Scientist: The target is a YozE SAM-like domain-containing protein from an unclassified Phenylobacterium, possibly just one domain of it, and the binder is a nanobody.

Target sequence: MALTFRAYIKEAVVTDTPTGGFIADAKQDPGLPEAACWAELRDYLKTRRVGRQAIRDALYAWREFEVARGPEA

Starting nanobody: EVQLVESGGGVVQPGGSLRLSCVASRITLSNKTMAWYRQTPGNQRDWLATILPKGTAAYADSVKGRFTVSRDNAKNTVYLQMNSLRPEDTALYYCRDLMHDYWGQGTLVTVSS

Predicted complex (target, then binder):
Amino acid sequence: MALTFRAYIKEAVVTDTPTGGFIADAKQDPGLPEAACWAELRDYLKTRRVGRQAIRDALYAWREFEVARGPEA
Amino acid sequence: EVQLVESGGGVVQPGGSLRLSCVASRITLSNKTMAWYRQTPGNQRDWLATILPKGTAAYADSVKGRFTVSRDNAKNTVYLQMNSLRPEDTALYYCRDLMHDYWGQGTLVTVSS
């Protein structure tokens, strides 16, 4: 069973950090894509007209997800 | 001092089973993403499995179908059930708090006839 981004977000803990803020928003976003790579998530966020800081916060959350799902192979 | 302590390693014949335990002190595991790794001499630690706070798990292809990670949050413990063991599974096995980079000292598993 492969770990997916939406499953990660569902179980992720919201911390009092900028990355935690993204995770909290992502949990409430019914349109959050089942992104297979960072580019897919980034492109989705660009369609939402988020700012540069929001993109950075999302990247840190994406990196946490990548660590959790293990190396690509 | 945060400590993760692995146990349950030992010597087992090929095809055998072992269950490893990882018990934490000074941190609560219930909200942590935890993982198992293994290491052979001269090599980097290899990721084996991840378990999310609510129990969703992911596995490396080399162990999928043979290994199962689980958690018992009431006991502050994460487990690795290893079935159908092979000689190439011989390694030092570690648990890890992925987001805080805490590691245990490891438990040795030897698969030999």
């Amino acid at each position: 069973m492969a770990l997916t981004f939406r499953a990660y977000i569902k179980e992720a803990v919201v911390t009092d950090t900028p990355t935690g803020g993204f995770i909290a928003d992502a949990k409430q976003d019914p349109g959050l894509p089942e992104a297979a790579c960072w580019a897919e998530l980034r492109d989705y966020l660009k369609t939402r007209r988020v700012g540069r800081q929001a993109i950075r916060d999302a990247l840190y959350a994406w990196r946490e997800f990548e660590v959790a799902r293990g190396p690509e192979a | 001092e945060v400590q993760l302590v692995e146990s349950g390693g030992g010597v087992v014949q090929p095809g055998g089973s072992l269950r490893l335990s990882c018990v934490a002190s000074r941190i609560t595991l219930s909200n942590k993403t935890m993982a198992w790794y293994r290491q052979t001499p001269g090599n980097q630690r290899d990721w084996l499995a991840t378990i999310l706070p609510k129990g969703t798990a992911a596995y490396a292809d080399s162990v999928k179908g043979r290994f199962t990670v689980s958690r018992d949050n009431a006991k502050n413990t994460v487990y690795l059930q290893m079935n159908s063991l092979r000689p190439e599974d011989t390694a030092l096995y570690y648990c890890r708090d992925l987001m805080h980079d805490y590691w245990g000292q490891g438990t040795l598993v030897t698969v030999s006839s």

How does it sit?

Colleague: The structures and binding effects are all model predictions, so experiments might show something different. Numbering runs sequentially along each chain, without an antibody scheme. In the binder's CDR2, Leu52 rests against target Leu3, Tyr8 and Glu11. That helical glutamate hydrogen-bonds to binder Thr56 and to the backbone of Lys54 and Gly55, while binder Thr50 bonds to the backbone of target Ala68. From CDR3, Leu98 covers target Val67 and Ala68, and Met99 lies against Glu64. Framework Trp47 leans on target Arg69, Gly70 and Pro71.

Scientist: Taking that as the template, our running best, does p.Asn31Ser with p.Leu98Ile reduce affinity?

Colleague: No, predicted affinity increases, and the pair becomes the new template. In CDR1, Ser31 settles against target Val13, which asparagine only grazed. In CDR3, Ile98 covers Val67 and Ala68 as leucine did. The smaller serine or the differently branched isoleucine may fit better, but this step cannot separate them.

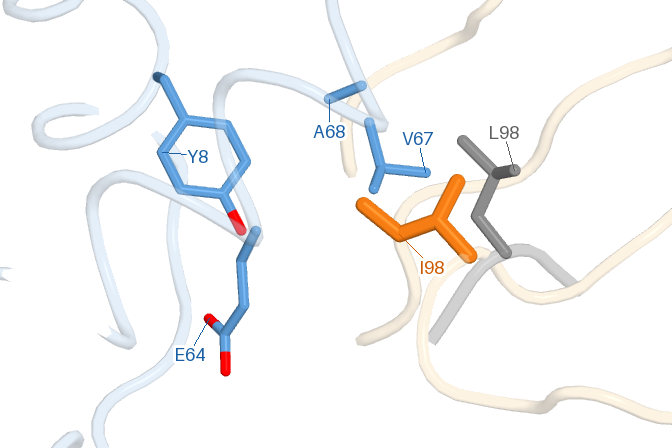
p.Leu98Ile beside target Tyr8, Glu64, Val67 and Ala68, with the old side chain gray, the new one orange and the target's residues blue. The close-ups each come from a single predicted structure, whose polar contacts are dashed; the discussion ignores those that don't recur across predictions.

Scientist: Would p.Gly55Lys, in CDR2, be an affinity-maturing mutation?

Colleague: No, it sharply erodes predicted affinity. The backbone hydrogen bond to target Glu11 disappears, and lysine hardly reaches that residue despite their opposite charges. Glycine can adopt backbone angles that other residues resist, and this turn may depend on them.

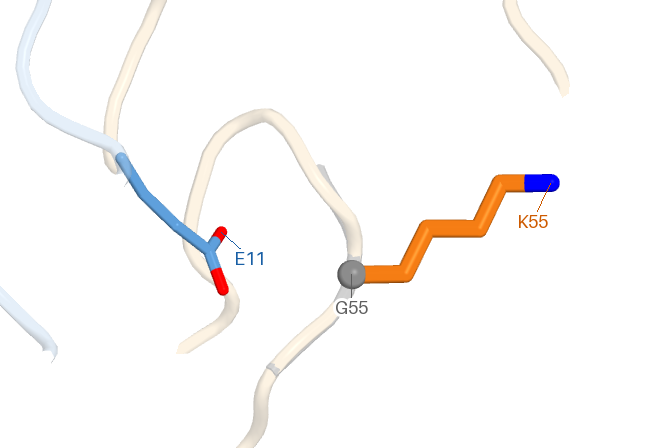
p.Gly55Lys with target Glu11.

Scientist: Does p.Leu52Met cost us anything in binding?

Colleague: Yes, a great deal of predicted binding is lost. Leucine nestles among target Leu3, Tyr8 and Glu11, whereas the methionine variant has no reliable placement. Methionine is also hydrophobic, so leucine's compact, branched shape probably matters.

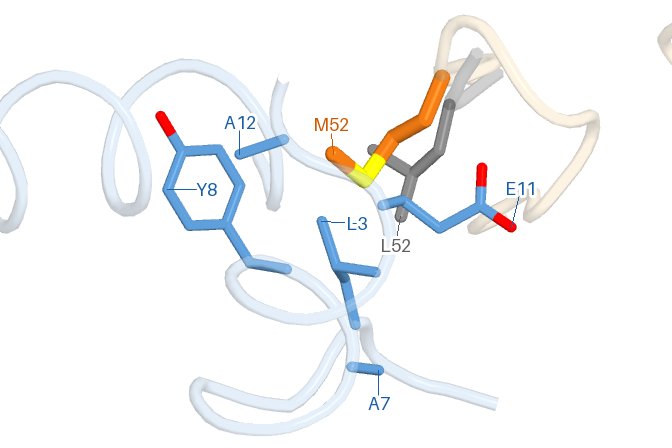
p.Leu52Met among target Leu3, Ala7, Tyr8, Glu11 and Ala12.

Scientist: Does the p.Leu52His variant bind more tightly than the template?

Colleague: No, modelled binding is far weaker, and again the binder's position is uncertain. A flat, polar ring is plausibly a poor substitute for leucine against target Leu3 and Tyr8.

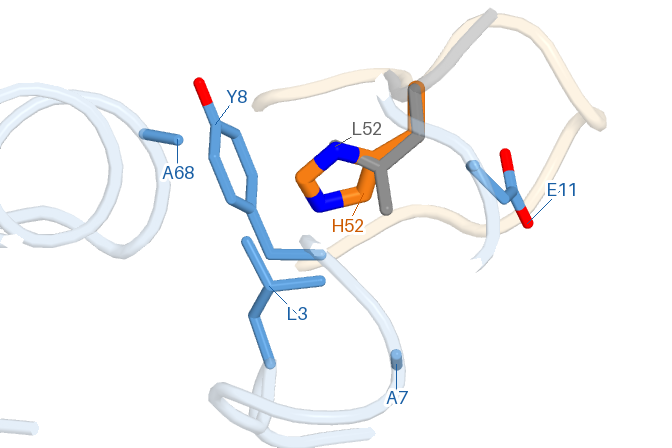
p.Leu52His, laid onto the earlier design's pose, with target Leu3, Ala7, Tyr8, Glu11 and Ala68.

Scientist: Would p.Thr50Val strengthen the grip?

Colleague: No, it is predicted to weaken it greatly. Valine has nearly threonine's shape and still rests on target Ala68, but a methyl replaces the hydroxyl, and the hydrogen bond to the Ala68 backbone goes. That suggests the hydroxyl does important work.

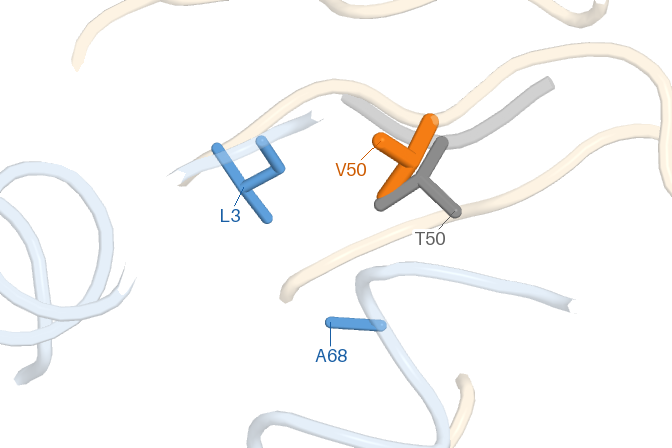
p.Thr50Val near target Leu3 and Ala68.

Scientist: Would p.Thr56Leu with p.Tyr59Lys be preferred over the template?

Colleague: No, the template is expected to bind far better. In the template's CDR2, Thr56 bonds to target Glu11 and Tyr59 brushes Met1, but the variant cannot be placed with confidence. Leucine cannot make that bond, though either mutation could be responsible.

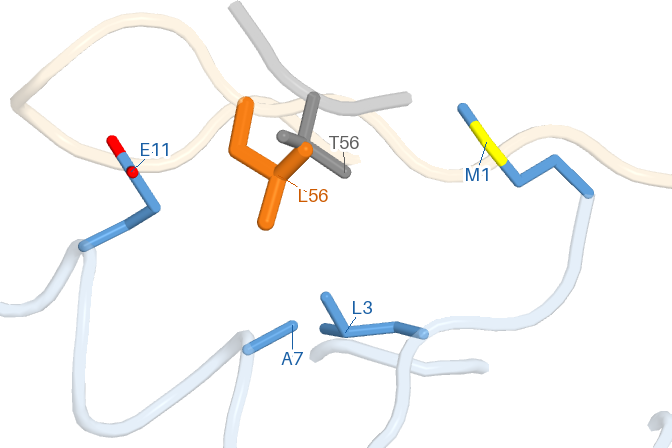
p.Thr56Leu with target Met1, Leu3, Ala7 and Glu11.

Scientist: Does p.Met99Asn, in CDR3, reduce affinity?

Colleague: No, computed affinity rises, and we carry it forward. Methionine lay against target Glu64, while asparagine only skims Glu64 and Tyr8. Such light contact doesn't explain the gain, although a small amide may suit these polar neighbours better than a long, oily chain.

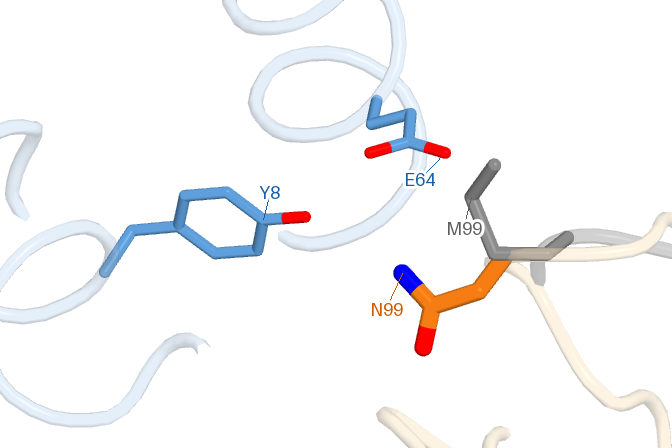
p.Met99Asn beside target Tyr8 and Glu64.

Scientist: Would p.Thr50Lys together with p.Leu52Ile mature affinity?

Colleague: No, predicted affinity falls steeply, and no dependable pose emerges. Lysine replaces the short side chain that bonds to target Ala68, and isoleucine shifts the branch point of the one that meets Leu3, Tyr8 and Glu11. Either could spoil the fit.

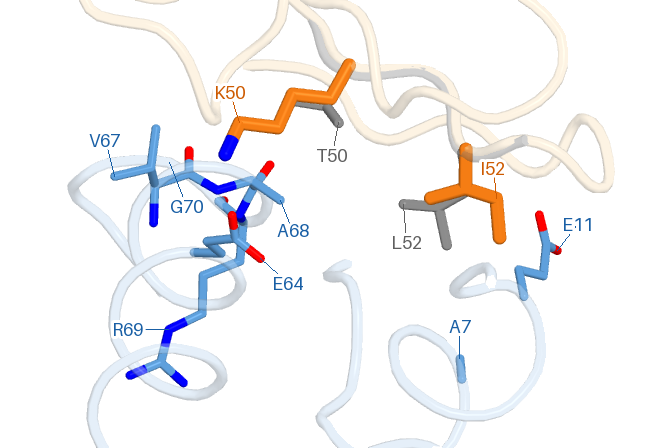
p.Leu52Ile and p.Thr50Lys, laid onto the earlier design's pose, with target Ala7, Glu11, Glu64, Val67, Ala68, Arg69 and Gly70.

Scientist: Does p.Ile98Leu with p.Asn99Arg cost us binding?

Colleague: Yes, the predicted loss is large. The restored Leu98 still covers target Val67 and Ala68, and Arg99 forms a salt bridge with Glu64, which asparagine barely reached. The contacts don't account for the loss, and neither mutation is isolated. Gaining a salt bridge is no guarantee of a better design.

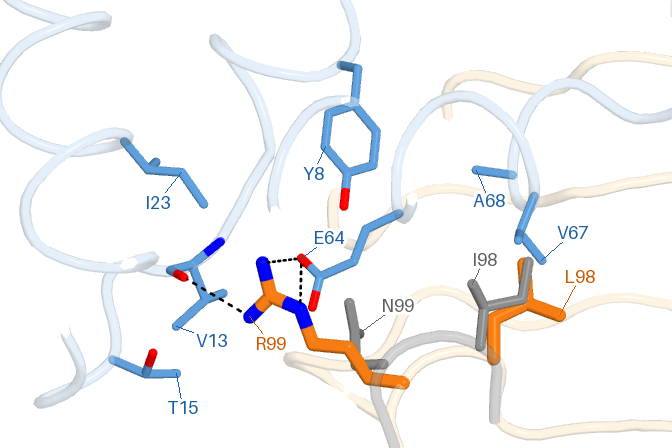
p.Asn99Arg and p.Ile98Leu with target Tyr8, Val13, Thr15, Ile23, Glu64, Val67 and Ala68.

Scientist: Does the p.Thr50Ser variant bind more tightly than the template?

Colleague: No, modelled binding is essentially unchanged, so Thr50 stays. Serine keeps both the packing on target Ala68 and the bond to its backbone. Elsewhere, binder Pro53 meets target Val13, and the Thr56 backbone bonds to Glu11, with no net benefit. Set beside valine, this suggests that position 50 needs its hydroxyl and can spare the methyl.

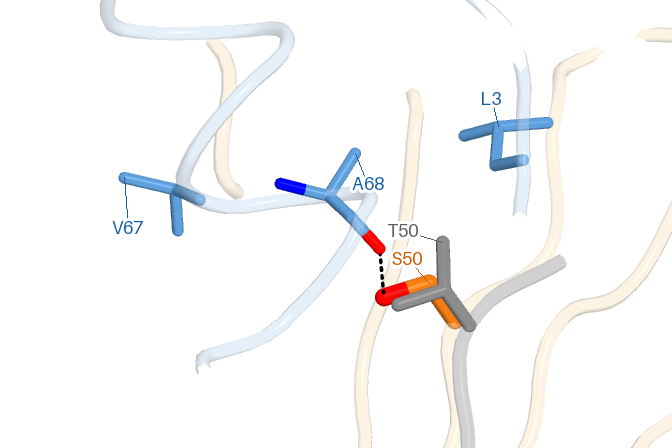
p.Thr50Ser near target Leu3, Val67 and Ala68.

Scientist: Would p.Ser31Leu with p.Thr56Tyr strengthen the grip?

Colleague: No, the predicted grip is much weaker, with no trustworthy pose. Both mutations put bulk where small residues sat, Ser31 against target Val13 and Thr56 bonded to Glu11. Crowding is plausible at either site.

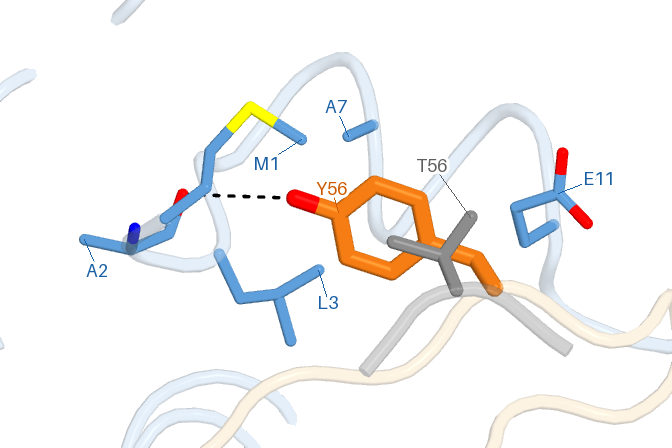
p.Thr56Tyr with target Met1, Ala2, Leu3, Ala7 and Glu11.

Scientist: Would p.Thr56Leu alone be preferred over the template?

Colleague: No, the template is predicted to bind much better. Leucine lies against target Leu3, Ala7 and Glu11, but gives up the hydrogen bond to Glu11. Binder Pro53 also shifts from Glu11 to Val13, and binder Lys54 comes near the like-charged target Lys27. Hydrophobic contact apparently cannot make up for depriving the glutamate of a polar partner.

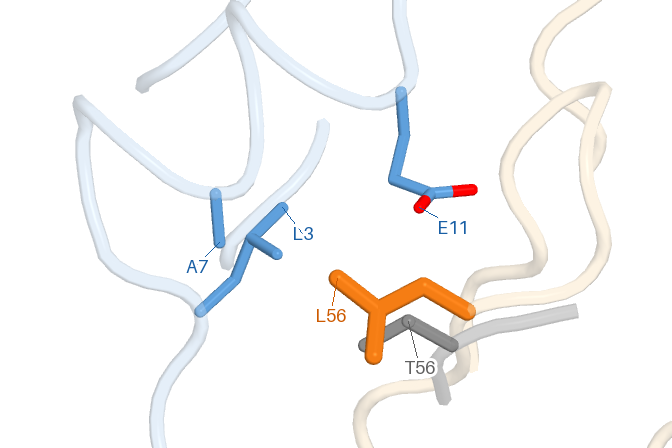
p.Thr56Leu beside target Leu3, Ala7 and Glu11.

Scientist: Does p.Arg96Lys, in CDR3, reduce affinity?

Colleague: Yes, predicted affinity decreases. Arginine just brushes target Val67, and lysine makes no lasting contact with the target. The positive charge remains, so arginine's reach or its broad guanidinium group may matter, but so faint a contact explains little.

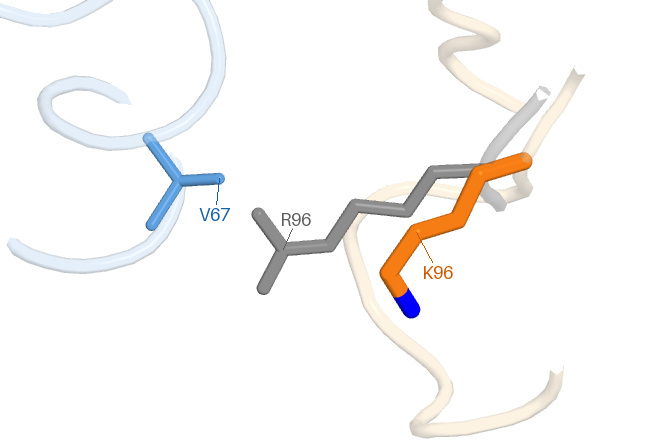
p.Arg96Lys with target Val67.

Scientist: Would p.Lys54Arg with p.Thr56Tyr be an affinity-maturing step?

Colleague: No, it heavily erodes computed affinity and leaves the pose unresolved. In the template, both positions hold target Glu11, Lys54 through its backbone and by packing, and Thr56 through a hydrogen bond. Tyr56 has now appeared in two losing variants, which makes it suspect, but never on its own.

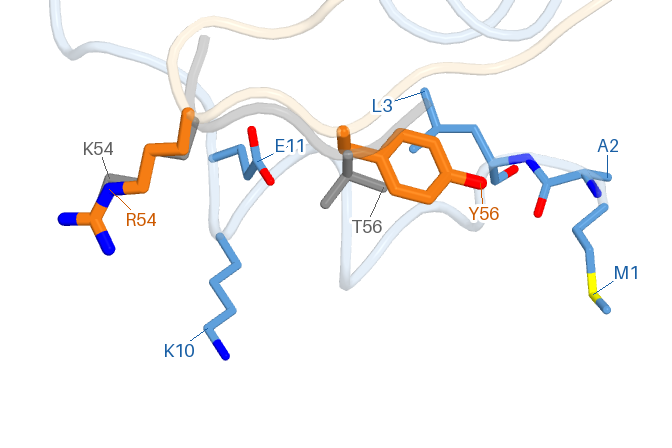
p.Thr56Tyr and p.Lys54Arg with target Met1, Ala2, Leu3, Lys10 and Glu11.

Scientist: Does p.Lys32Pro, in CDR1, cost us anything?

Colleague: No, it gains predicted binding and joins the template. Neither lysine nor proline keeps in contact with the target, but binder Pro53 takes over from Ser31 against target Val13. The effect looks indirect. Proline restricts the backbone, so it may steady CDR1 in a favorable shape.

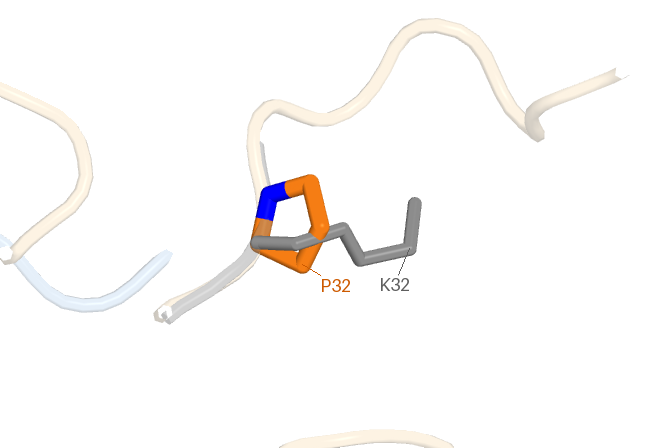
p.Lys32Pro, with no target residue close enough to be drawn.

Scientist: Does the p.Pro53Asn variant bind more tightly than this template?

Colleague: No, binding is expected to be far weaker. This CDR2 proline rests on target Glu11 and Val13, and asparagine keeps only Glu11. Binder Asp61 also meets target Glu72, gaining packing and a backbone hydrogen bond but bringing negative charges together. Proline probably supplies both a nonpolar face for Val13 and stiffness for the loop.

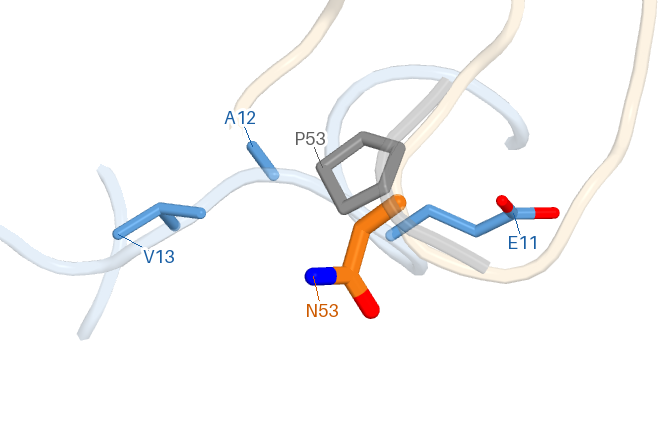
p.Pro53Asn with target Glu11, Ala12 and Val13.

Scientist: Would p.Arg96Lys strengthen the grip now that Pro32 is present?

Colleague: No, the modelled grip weakens again. The light touch on target Val67 vanishes, and this time binder Asn99 also loses a hydrogen bond that it makes to target Tyr8 in the current template. Arginine may help position CDR3.

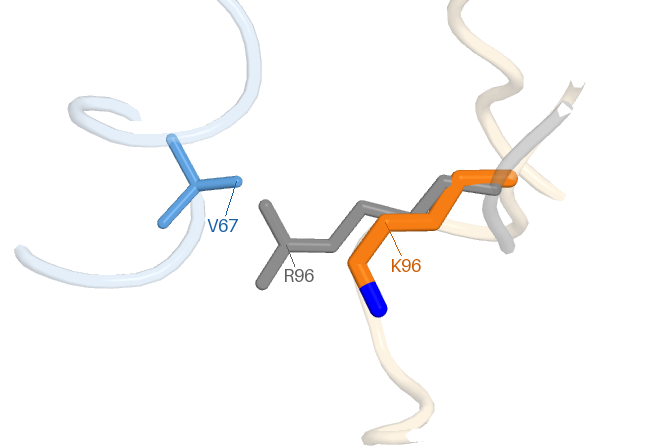
p.Arg96Lys and target Val67.

Scientist: Would p.Ala57Trp, in CDR2, be preferred over the template?

Colleague: No, the template is predicted to bind better. Alanine grazes target Leu3, yet the much larger tryptophan finds no stable contact with the target. Binder Asn99 gains a hydrogen bond to target Glu64, while Pro53 comes away from Val13. The ring may disturb the loop without adding useful contact.

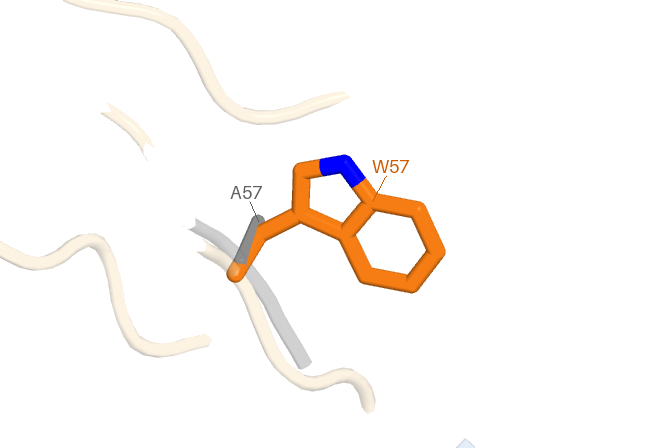
p.Ala57Trp, with no target residue near enough to be drawn.

Scientist: Does p.Ile98Lys reduce affinity?

Colleague: Yes, predicted affinity drops sharply, and the variant has no convincing pose. Isoleucine covers target Val67 and Ala68, a nonpolar patch that probably offers little to compensate for burying a charge.

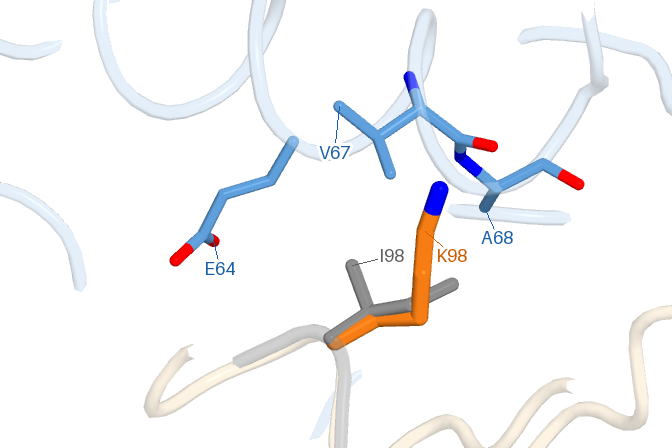
p.Ile98Lys, laid onto the earlier design's pose, with target Glu64, Val67 and Ala68.

Scientist: Which design comes out best overall?

Colleague: The one carrying p.Asn31Ser, p.Lys32Pro, p.Leu98Ile and p.Met99Asn. It is predicted to bind far better than the starting design, with a confidently modelled interface.

Final nanobody: EVQLVESGGGVVQPGGSLRLSCVASRITLSSPTMAWYRQTPGNQRDWLATILPKGTAAYADSVKGRFTVSRDNAKNTVYLQMNSLRPEDTALYYCRDINHDYWGQGTLVTVSS

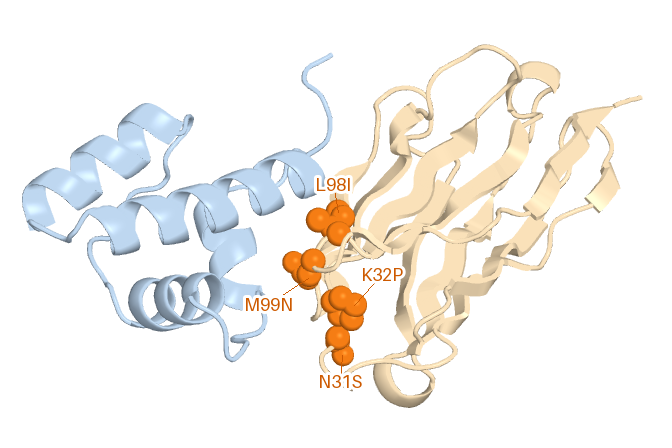
The whole final complex, with the target pale blue, the binder pale orange and the side chains that differ from the start as orange spheres.

Scientist: So what does this target want from a binder?

Colleague: The predictions favor a CDR2 that fits closely around target Glu11, with backbone hydrogen bonds from binder Lys54 and Gly55 and a small polar partner in Thr56. They favor leucine at binder position 52 against target Leu3 and Tyr8, proline at 53 against Val13, and a small hydroxyl side chain at 50, threonine or serine, for the Ala68 backbone.

In CDR3, they favor a branched hydrophobic residue at 98 over target Val67 and Ala68, asparagine at 99 bonding to Tyr8, and arginine over lysine at 96. In CDR1, Pro32 seems to help indirectly. Binder Ser30 on target Val13, Ala58 on Leu3, and Trp47 on Arg69 to Pro71 complete the interface, though no step tests them.

The predictions argue against replacing Gly55, Leu52 or Pro53, removing the hydroxyl at 50 or 56, adding bulk at 57, or putting a charge at 98. Around Glu11 and Ala68, they favor preserving the existing hydrogen bonds over adding hydrophobic surface or charge.